The starting design was a 120-residue nanobody, modelled lying across the β-sheet of the bacterial large ribosomal subunit protein uL18. All structures here were computed, and every verdict on binding comes from a prediction rather than an experiment.

Target sequence: MREKSRKLRVRAKLPGGRPRLSVFVSNRHILAQVIDDEKGKTLVAASDKEAGGGKTIAVAKKVGEILGKKAVAKKVVKVVFDRGGRSYHGRVKALAEGARAQGLEF

Starting nanobody: QVQLQESGGGLVQAGGSLRLSCAASGSTSNIYAMGWYRQAPGKEREFVAGIFDDGSTYYADSVKGRFTISRDNDTVYLQMNSLKPEDTAVYYCAAFSLLEGAPGELTTYWGQGTQVTVSS

The two are predicted to dock like this:
Amino acid sequence: MREKSRKLRVRAKLPGGRPRLSVFVSNRHILAQVIDDEKGKTLVAASDKEAGGGKTIAVAKKVGEILGKKAVAKKVVKVVFDRGGRSYHGRVKALAEGARAQGLEF
Amino acid sequence: QVQLQESGGGLVQAGGSLRLSCAASGSTSNIYAMGWYRQAPGKEREFVAGIFDDGSTYYADSVKGRFTISRDNDTVYLQMNSLKPEDTAVYYCAAFSLLEGAPGELTTYWGQGTQVTVSS
Repeated sequence: MREKSRKLRVRAKLPGGRPRLSVFVSNRHILAQVIDDEKGKTLVAASDKEAGGGKTIAVAKKVGEILGKKAVAKKVVKVVFDRGGRSYHGRVKALAEGARAQGLEF
Repeated sequence: QVQLQESGGGLVQAGGSLRLSCAASGSTSNIYAMGWYRQAPGKEREFVAGIFDDGSTYYADSVKGRFTISRDNDTVYLQMNSLKPEDTAVYYCAAFSLLEGAPGELTTYWGQGTQVTVSS
């Protein structure tokens, strides 16, 4: 009788393995990327350097819009939002709203 | 091309400390930011800490106050204090490099990862 608790290691992440939208926001800069956890690679990224620079709410929204456009162009629509435990307000919220406005779902 | 080499992982008891290093080599002059991510078995790769080229930093709430990211030239460090079993993961270094000729566009490079195991 072959008994293996290891047989409970079924295929992980096959259904519902969504890419992760990861944000990286300091006092001065904004960077976000969409990561494919299973492949360990970045699918798309965007930063304040693409949005004209700076640390404002408007720049954060633009970064989100750029990221969302890139993601949707690669057929990435459904993601898991990873804000690092930060509250959902300010620049983090603006980035999320910009990405959603371009079609990302999370 | 940027190559990243992590080091400093290992086995440590809860409450202990480790210091991770990530050395970047290759075409490093365009690196805009570097950071650490971690991935536990069966979980998503999650952000831990990051540092921009101007020295500004950002931390995940789960590690804030316990972890400190710092940078010396093309090497980034993660000082991990007060480690908990839930910090057990493979820690990956990432570098975010500005793409020449495409204003503001980023390329992300990843290291191979270093294992951190925190026993209770």

Numbering runs sequentially along each chain, with no antibody scheme applied.

The nanobody's A33, F47, F52, Y58 and F96 gathered around the target's F24. In CDR1, Y32 lay against the target's H29 and K49, while in CDR2, D54 and S56 met the target loop carrying S26, R28 and H29. CDR3 reached across the target's L31, Q33 and K49, and the framework residues Y37 and W110 rested on its I35. Each variant was built on, and compared with, the best design so far: the incumbent.

## Variant 1: Y32N + F52Y

The model suggested that Y32N + F52Y left affinity far lower than before. The binder's Y32 had packed against the target's H29 and K49 and hydrogen-bonded to H29 and D48, while F52 had touched the target's F24, S26, H29 and L31. The variant had no reliable pose. Losing a ring at 32 or pushing a hydroxyl into the partly hydrophobic pocket at 52 could each have been responsible.

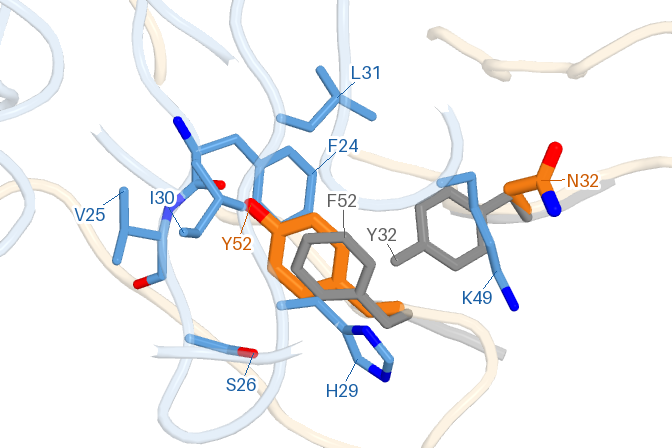
Y32N + F52Y laid onto the earlier pose near the target's F24, H29, L31 and K49, with old side chains gray, new ones orange and target residues blue. In every panel, a dashed line is a polar contact in that particular model; only those that persist from model to model count as bonds in the text.

## Variant 2: F52L + F96Y

Introducing F52L + F96Y was predicted to lower binding. Both phenylalanines had lain against the target's F24 and L31, with the CDR3 residue F96 also reaching Q33. Leucine offers less flat surface and tyrosine adds a polar tip, either of which might suit this patch poorly. The model could not place the variant with confidence.

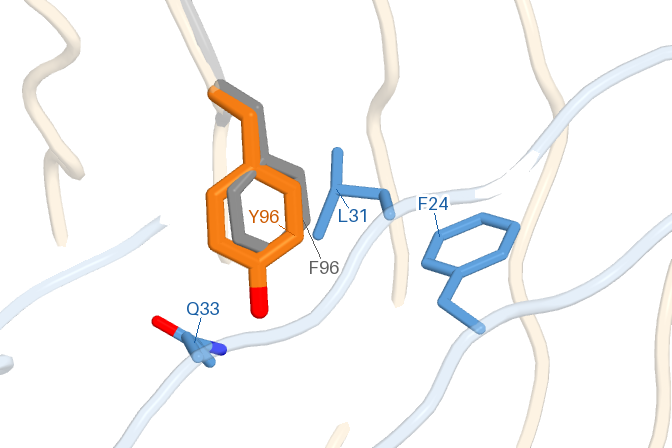
F96Y laid onto the earlier pose beside the target's F24, L31 and Q33.

## Variant 3: Y32A

Against the target, Y32A made for a worse predicted binder. Alanine removed both the ring that had rested on the target's H29 and K49 and the hydroxyl available for hydrogen bonding. No dependable pose emerged. As a lone substitution, it showed that the side chain mattered, without separating ring from hydroxyl.

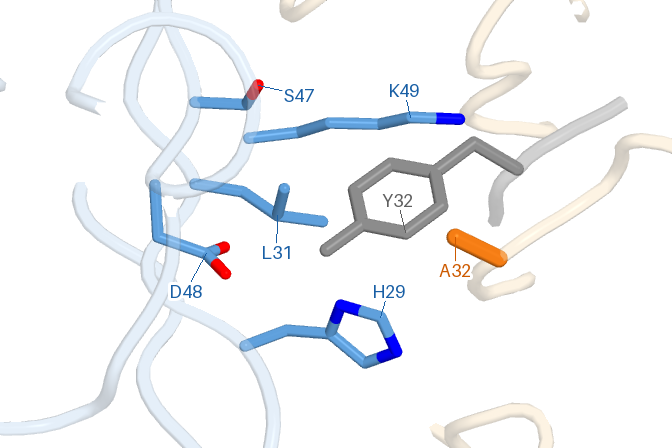
Y32A near the target's H29, L31, D48 and K49.

## Variant 4: Y32F + T108D

The computed verdict on Y32F + T108D was that binding worsened sharply. Phenylalanine kept the ring at 32 but lacked the hydroxyl. In CDR3, T108 had hydrogen-bonded to the target's Q33 and touched T42, and aspartate brought a charge to these neutral neighbours. The pose was uncertain, and the blame could not be divided.

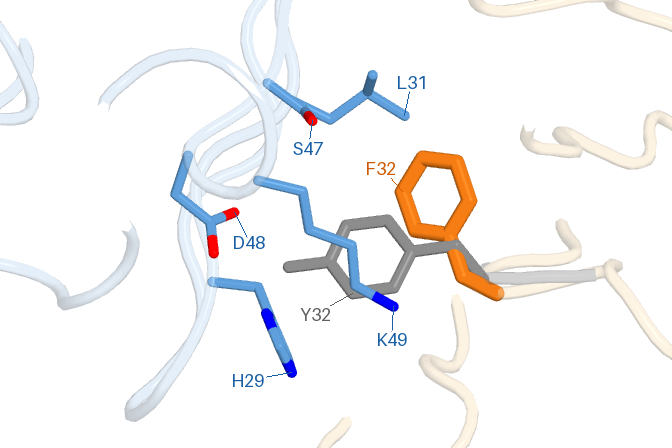
Y32F near the target's H29, L31, D48 and K49.

## Variant 5: L98Q

The model suggested that L98Q left affinity lower than before. The binder's L98, in CDR3, had leaned on the target's K49. Lysine has a long hydrocarbon stem beneath its charge, which probably suits leucine better than a polar amide, though the new pose was too doubtful to confirm this.

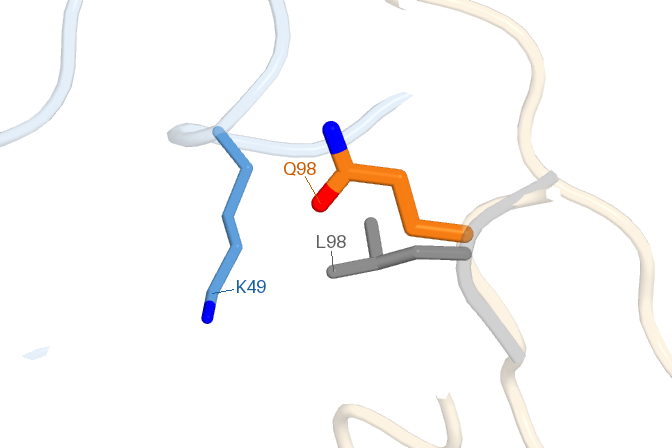
L98Q beside the target's K49.

## Variant 6: M34I + G104H

Introducing M34I + G104H was expected to leave binding about intact. In CDR1, isoleucine only grazed the target's F24, as methionine had. In CDR3, G104 had skimmed the target's S47, K49 and E50, whereas histidine settled against E50. The binder's E105 also lost its close like-charge approach to E50. These changes sounded helpful but brought no clear gain, and the incumbent stayed.

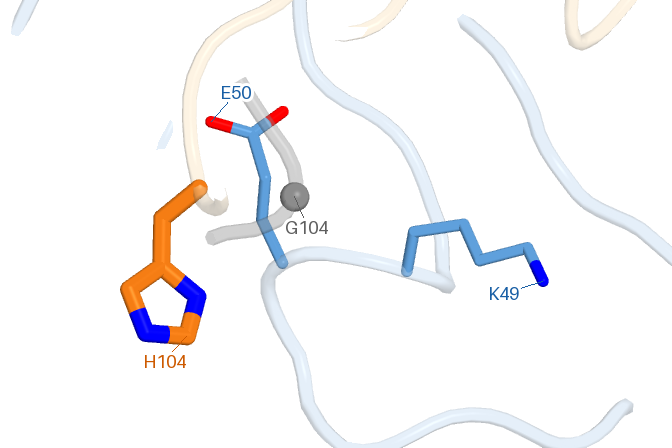
G104H beside the target's K49 and E50.

## Variant 7: Y32H + D54W

Y32H + D54W made for a much worse binder in the prediction. Histidine put a smaller, more polar ring against the target's H29 and K49. Tryptophan replaced an aspartate that had formed a salt bridge with the target's R28 and a hydrogen bond with H29, trading charge for bulk. Either could have hurt, and no trustworthy pose was found.

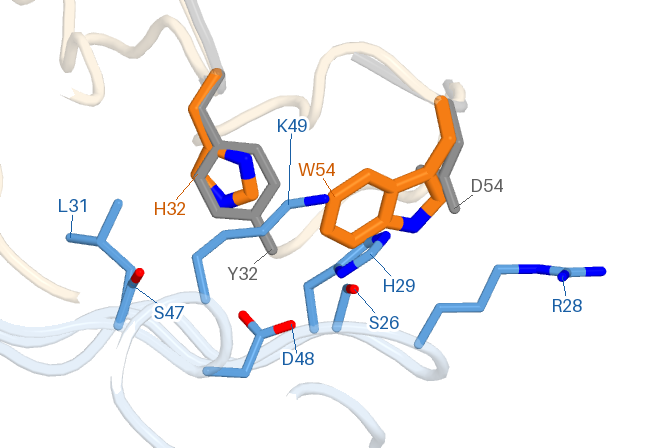
Y32H + D54W laid onto the earlier pose near the target's R28, H29, D48 and K49.

## Variant 8: G104K

With G104K in the binder, predicted binding held about steady. A lysine might have paired with the target's acidic E50, but it only brushed that residue, much as glycine had. Position 104 seemed to lie at the rim, where larger side chains fit without adding much. The starting design remained the incumbent.

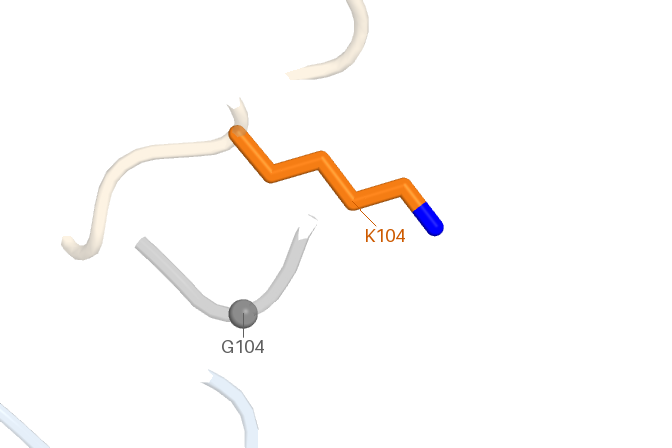
G104K, with the old binder laid onto the new pose and no target residue close enough to draw.

## Variant 9: Y32S + S56R

The model put affinity far lower after Y32S + S56R. Serine at 32 was presumably too short to cover the target's H29 and K49. The binder's S56 had hydrogen-bonded to the target's S26, and arginine there placed a long, positive side chain near the target's R28. Both were plausible costs, but the pose was unresolved.

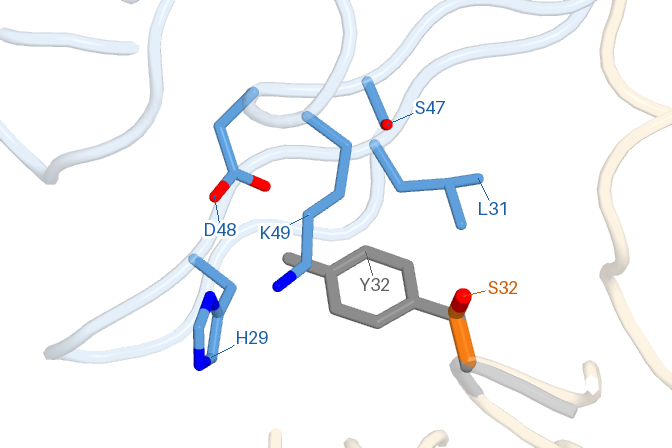
Y32S laid onto the earlier pose near the target's H29, D48 and K49.

## Variant 10: M34V + L99I

Introducing M34V + L99I was predicted to raise binding, and this variant became the incumbent. Valine at 34 still only grazed the target's F24, and neither residue at CDR3 position 99 made a lasting contact. Elsewhere, the binder's E105 came to rest against the target's E50, while L106 left the target's A45 and A46. The contacts did not explain the gain, though a subtle reshaping of the loops was possible.

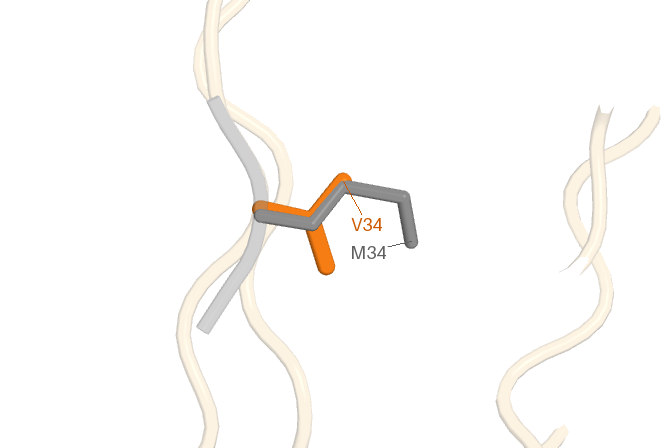
M34V, with no target residue close enough to draw.

## Variant 11: D54L + S56E

Against the target, D54L + S56E made for a far worse modelled binder. Leucine could reproduce neither the salt bridge from D54 to the target's R28 nor its hydrogen bond to H29. Glutamate at 56 supplied a negative charge nearby, but replaced the small serine that had bonded to the target's S26. Simply relocating the acid apparently did not suffice, and the placement was unreliable.

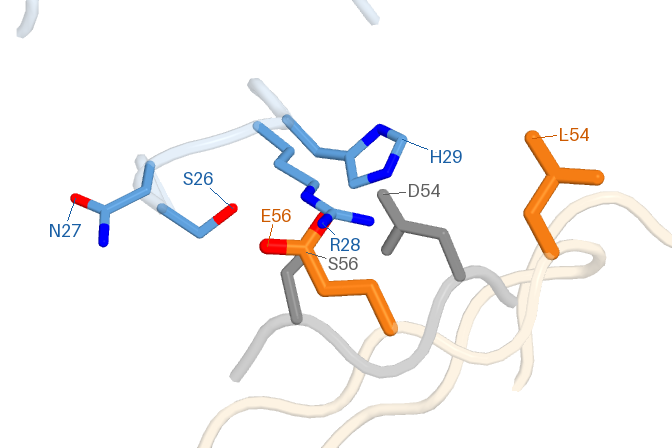
D54L + S56E beside the target's S26, R28 and H29.

## Variant 12: A33P + T108Q

For A33P + T108Q, the computed verdict was a steep decline in binding. The binder's A33 had sat against the target's F24, and proline may have distorted the CDR1 backbone there. T108, by now touching just the target's T42, gave way to a longer side chain that may have been crowded. The model offered no firm pose to distinguish these ideas.

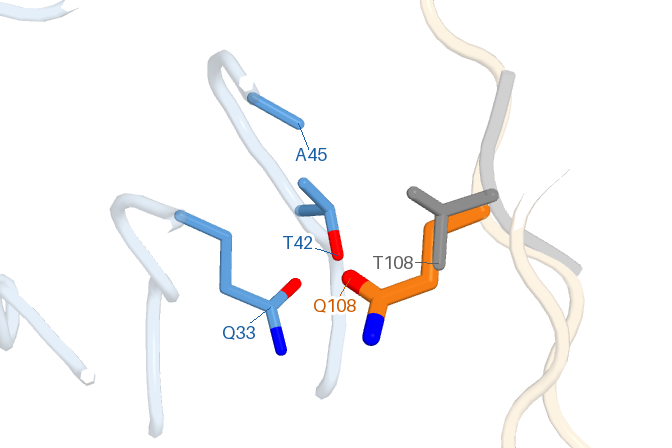
T108Q laid onto the earlier pose near the target's Q33, T42 and A45.

## Variant 13: D54R

The model suggested that D54R left affinity much lower than before. This lone substitution replaced the acid paired with the target's R28 by a bulkier residue of the same charge as R28. Repulsion and lost hydrogen bonding to H29 were likely causes, although no credible pose remained. Like the tryptophan and leucine variants, it pointed to a preference for a short acid here.

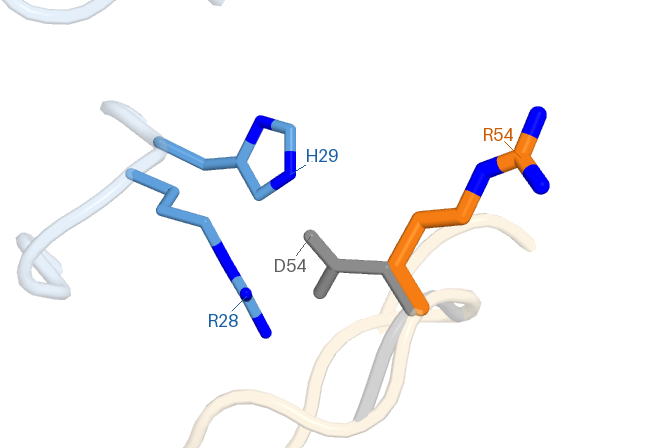
D54R laid onto the earlier pose beside the target's R28 and H29.

## Variant 14: T108A

Introducing T108A raised predicted binding, giving a new incumbent that also carried M34V + L99I. Alanine kept threonine's contact with the target's T42, while elsewhere the binder's Y58 lost a hydrogen bond to the backbone of the target's R83. No new contact accounted for the improvement. A small nonpolar residue may simply fit best, consistent with the poor showing of the aspartate and glutamine variants.

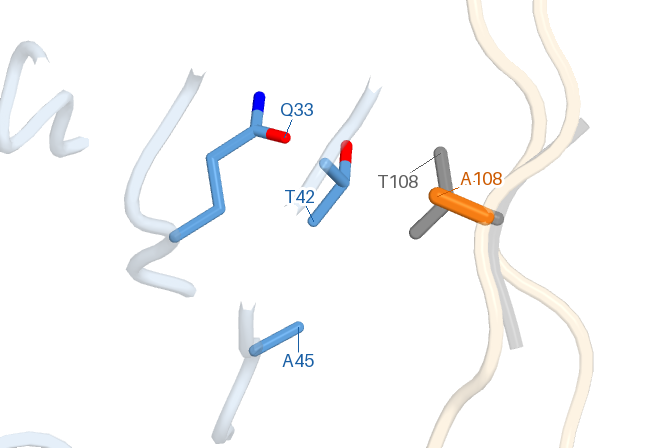
T108A near the target's Q33, T42 and A45.

## Variant 15: Y32V + L106M

Y32V + L106M made for a far worse binder, according to the model. Valine removed the aromatic surface facing the target's H29 and K49. In CDR3, flexible methionine replaced the leucine resting on the target's L31. Since Y32A had been costly alone, losing the ring was a reasonable suspect, but the uncertain pose left methionine's part open.

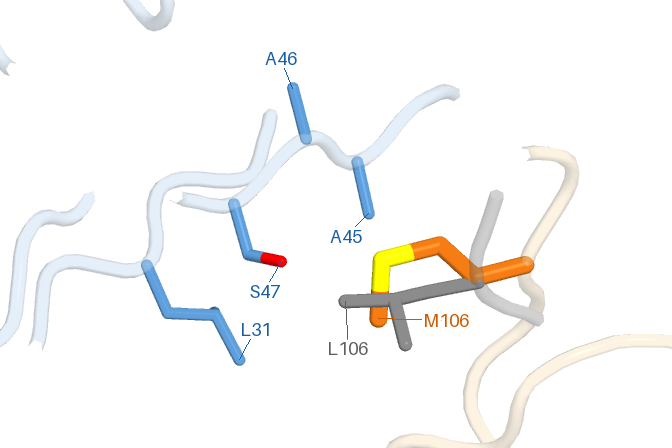
L106M laid onto the earlier pose near the target's L31, A45, A46 and S47.

## Variant 16: G50A + L106W

With G50A + L106W in the binder, predicted binding worsened greatly. In CDR2, alanine pressed on the target's F24, which glycine had only skimmed. Tryptophan at 106 lay against the target's A45, K49 and E50 instead of L31.

The whole pose shifted. The binder's D53 gained a salt bridge to the target's K49 and Y58 reached H29, but A33 left F24, and both F52 and S56 lost S26. Added bulk at either position may have levered the nanobody out of its seat.

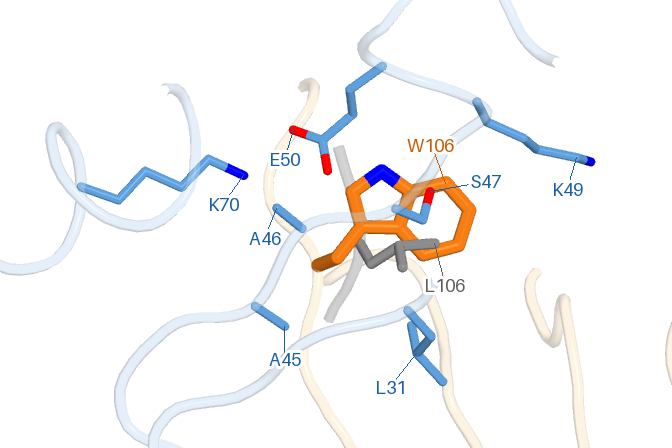
L106W among the target's L31, A45, K49 and E50.

## Variant 17: L98R

The model suggested that L98R left affinity far below the incumbent's. Where leucine had touched the target's K49, arginine would set one positive charge beside another. The pose was not dependable, but glutamine and arginine together implied that this position preferred a hydrophobic residue, with like charge probably an extra penalty.

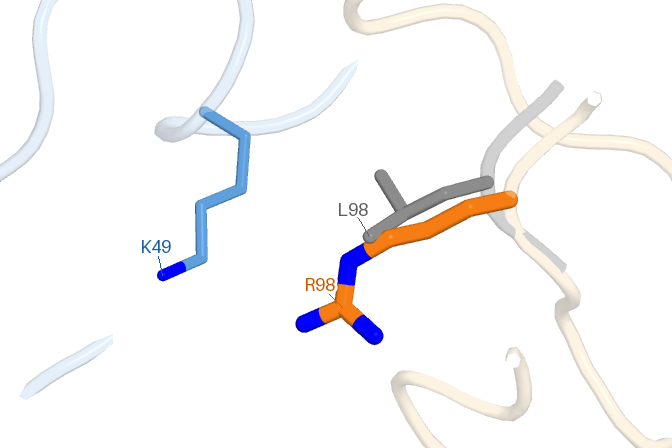
L98R beside the target's K49.

## Variant 18: Y32F + Y58D

Introducing Y32F + Y58D was predicted to raise binding greatly, and the variant became the incumbent. F32 gave up tyrosine's hydrogen bonds to the target's H29 and D48, but stayed against H29 and K49 and added L31.

In CDR2, Y58 had lain against the target's F24, V25, S26 and R86, hydrogen-bonding to R86. D58 still touched F24 and V25, and it formed a hydrogen bond to the V25 backbone and a salt bridge with R86. The binder's S56 also gained contact with the target's R28.

A carboxylate suits an exposed strand edge beside an arginine, but neither substitution was tested alone, so the credit was shared. The result did show that the hydroxyl at 32 was dispensable here, casting suspicion on T108D in variant 4.

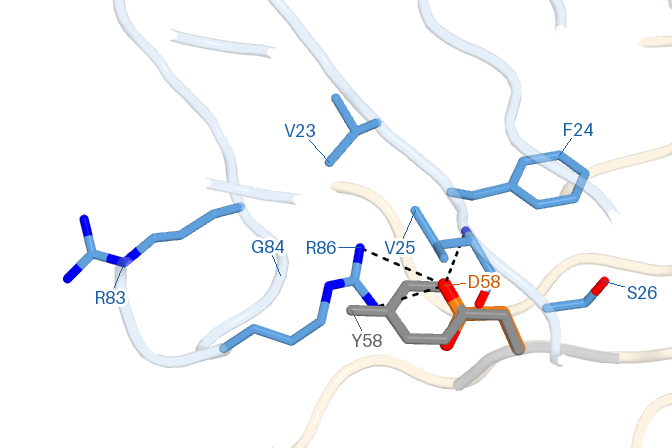
Y58D beside the target's F24, V25, S26 and R86.

## The final design

The best design overall carried Y32F + M34V + Y58D + L99I + T108A. It had a confidently modelled interface and far better predicted binding than the start.

Final nanobody: QVQLQESGGGLVQAGGSLRLSCAASGSTSNIFAVGWYRQAPGKEREFVAGIFDDGSTDYADSVKGRFTISRDNDTVYLQMNSLKPEDTAVYYCAAFSLIEGAPGELTAYWGQGTQVTVSS

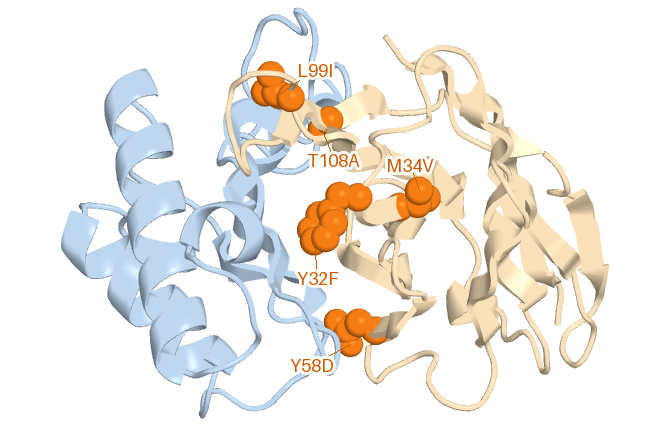
The final complex, with the target pale blue, the binder pale orange and the side chains that differ from the start as orange spheres.

## What this target wants

The predictions favored aromatic cover over the target's F24, H29 and L31, supplied by the binder's F32, F47, F52 and F96. At 32, a six-membered ring appeared to matter more than a hydroxyl. Leucines at 98 and 106 added hydrophobic contact with the target's K49 and L31. The framework's Y37 and W110 held the target's I35 throughout, though neither was varied.

Beside the target's basic loops, the predictions favored short acids and a small polar residue: D58 by R86, S56 by S26, and D54 by R28 and H29, although D54 kept only its H29 hydrogen bond in the final model. Alanine was preferred at 108, and 104 was tolerant. V34 and I99 helped as a pair, for unclear reasons.

The clearest things to avoid, on these predictions, were stripping the ring from 32, putting arginine opposite the target's R28 or K49, and making 98 polar. Proline at 33 and extra bulk at 50 or 106 also looked risky, though they were tested only in pairs.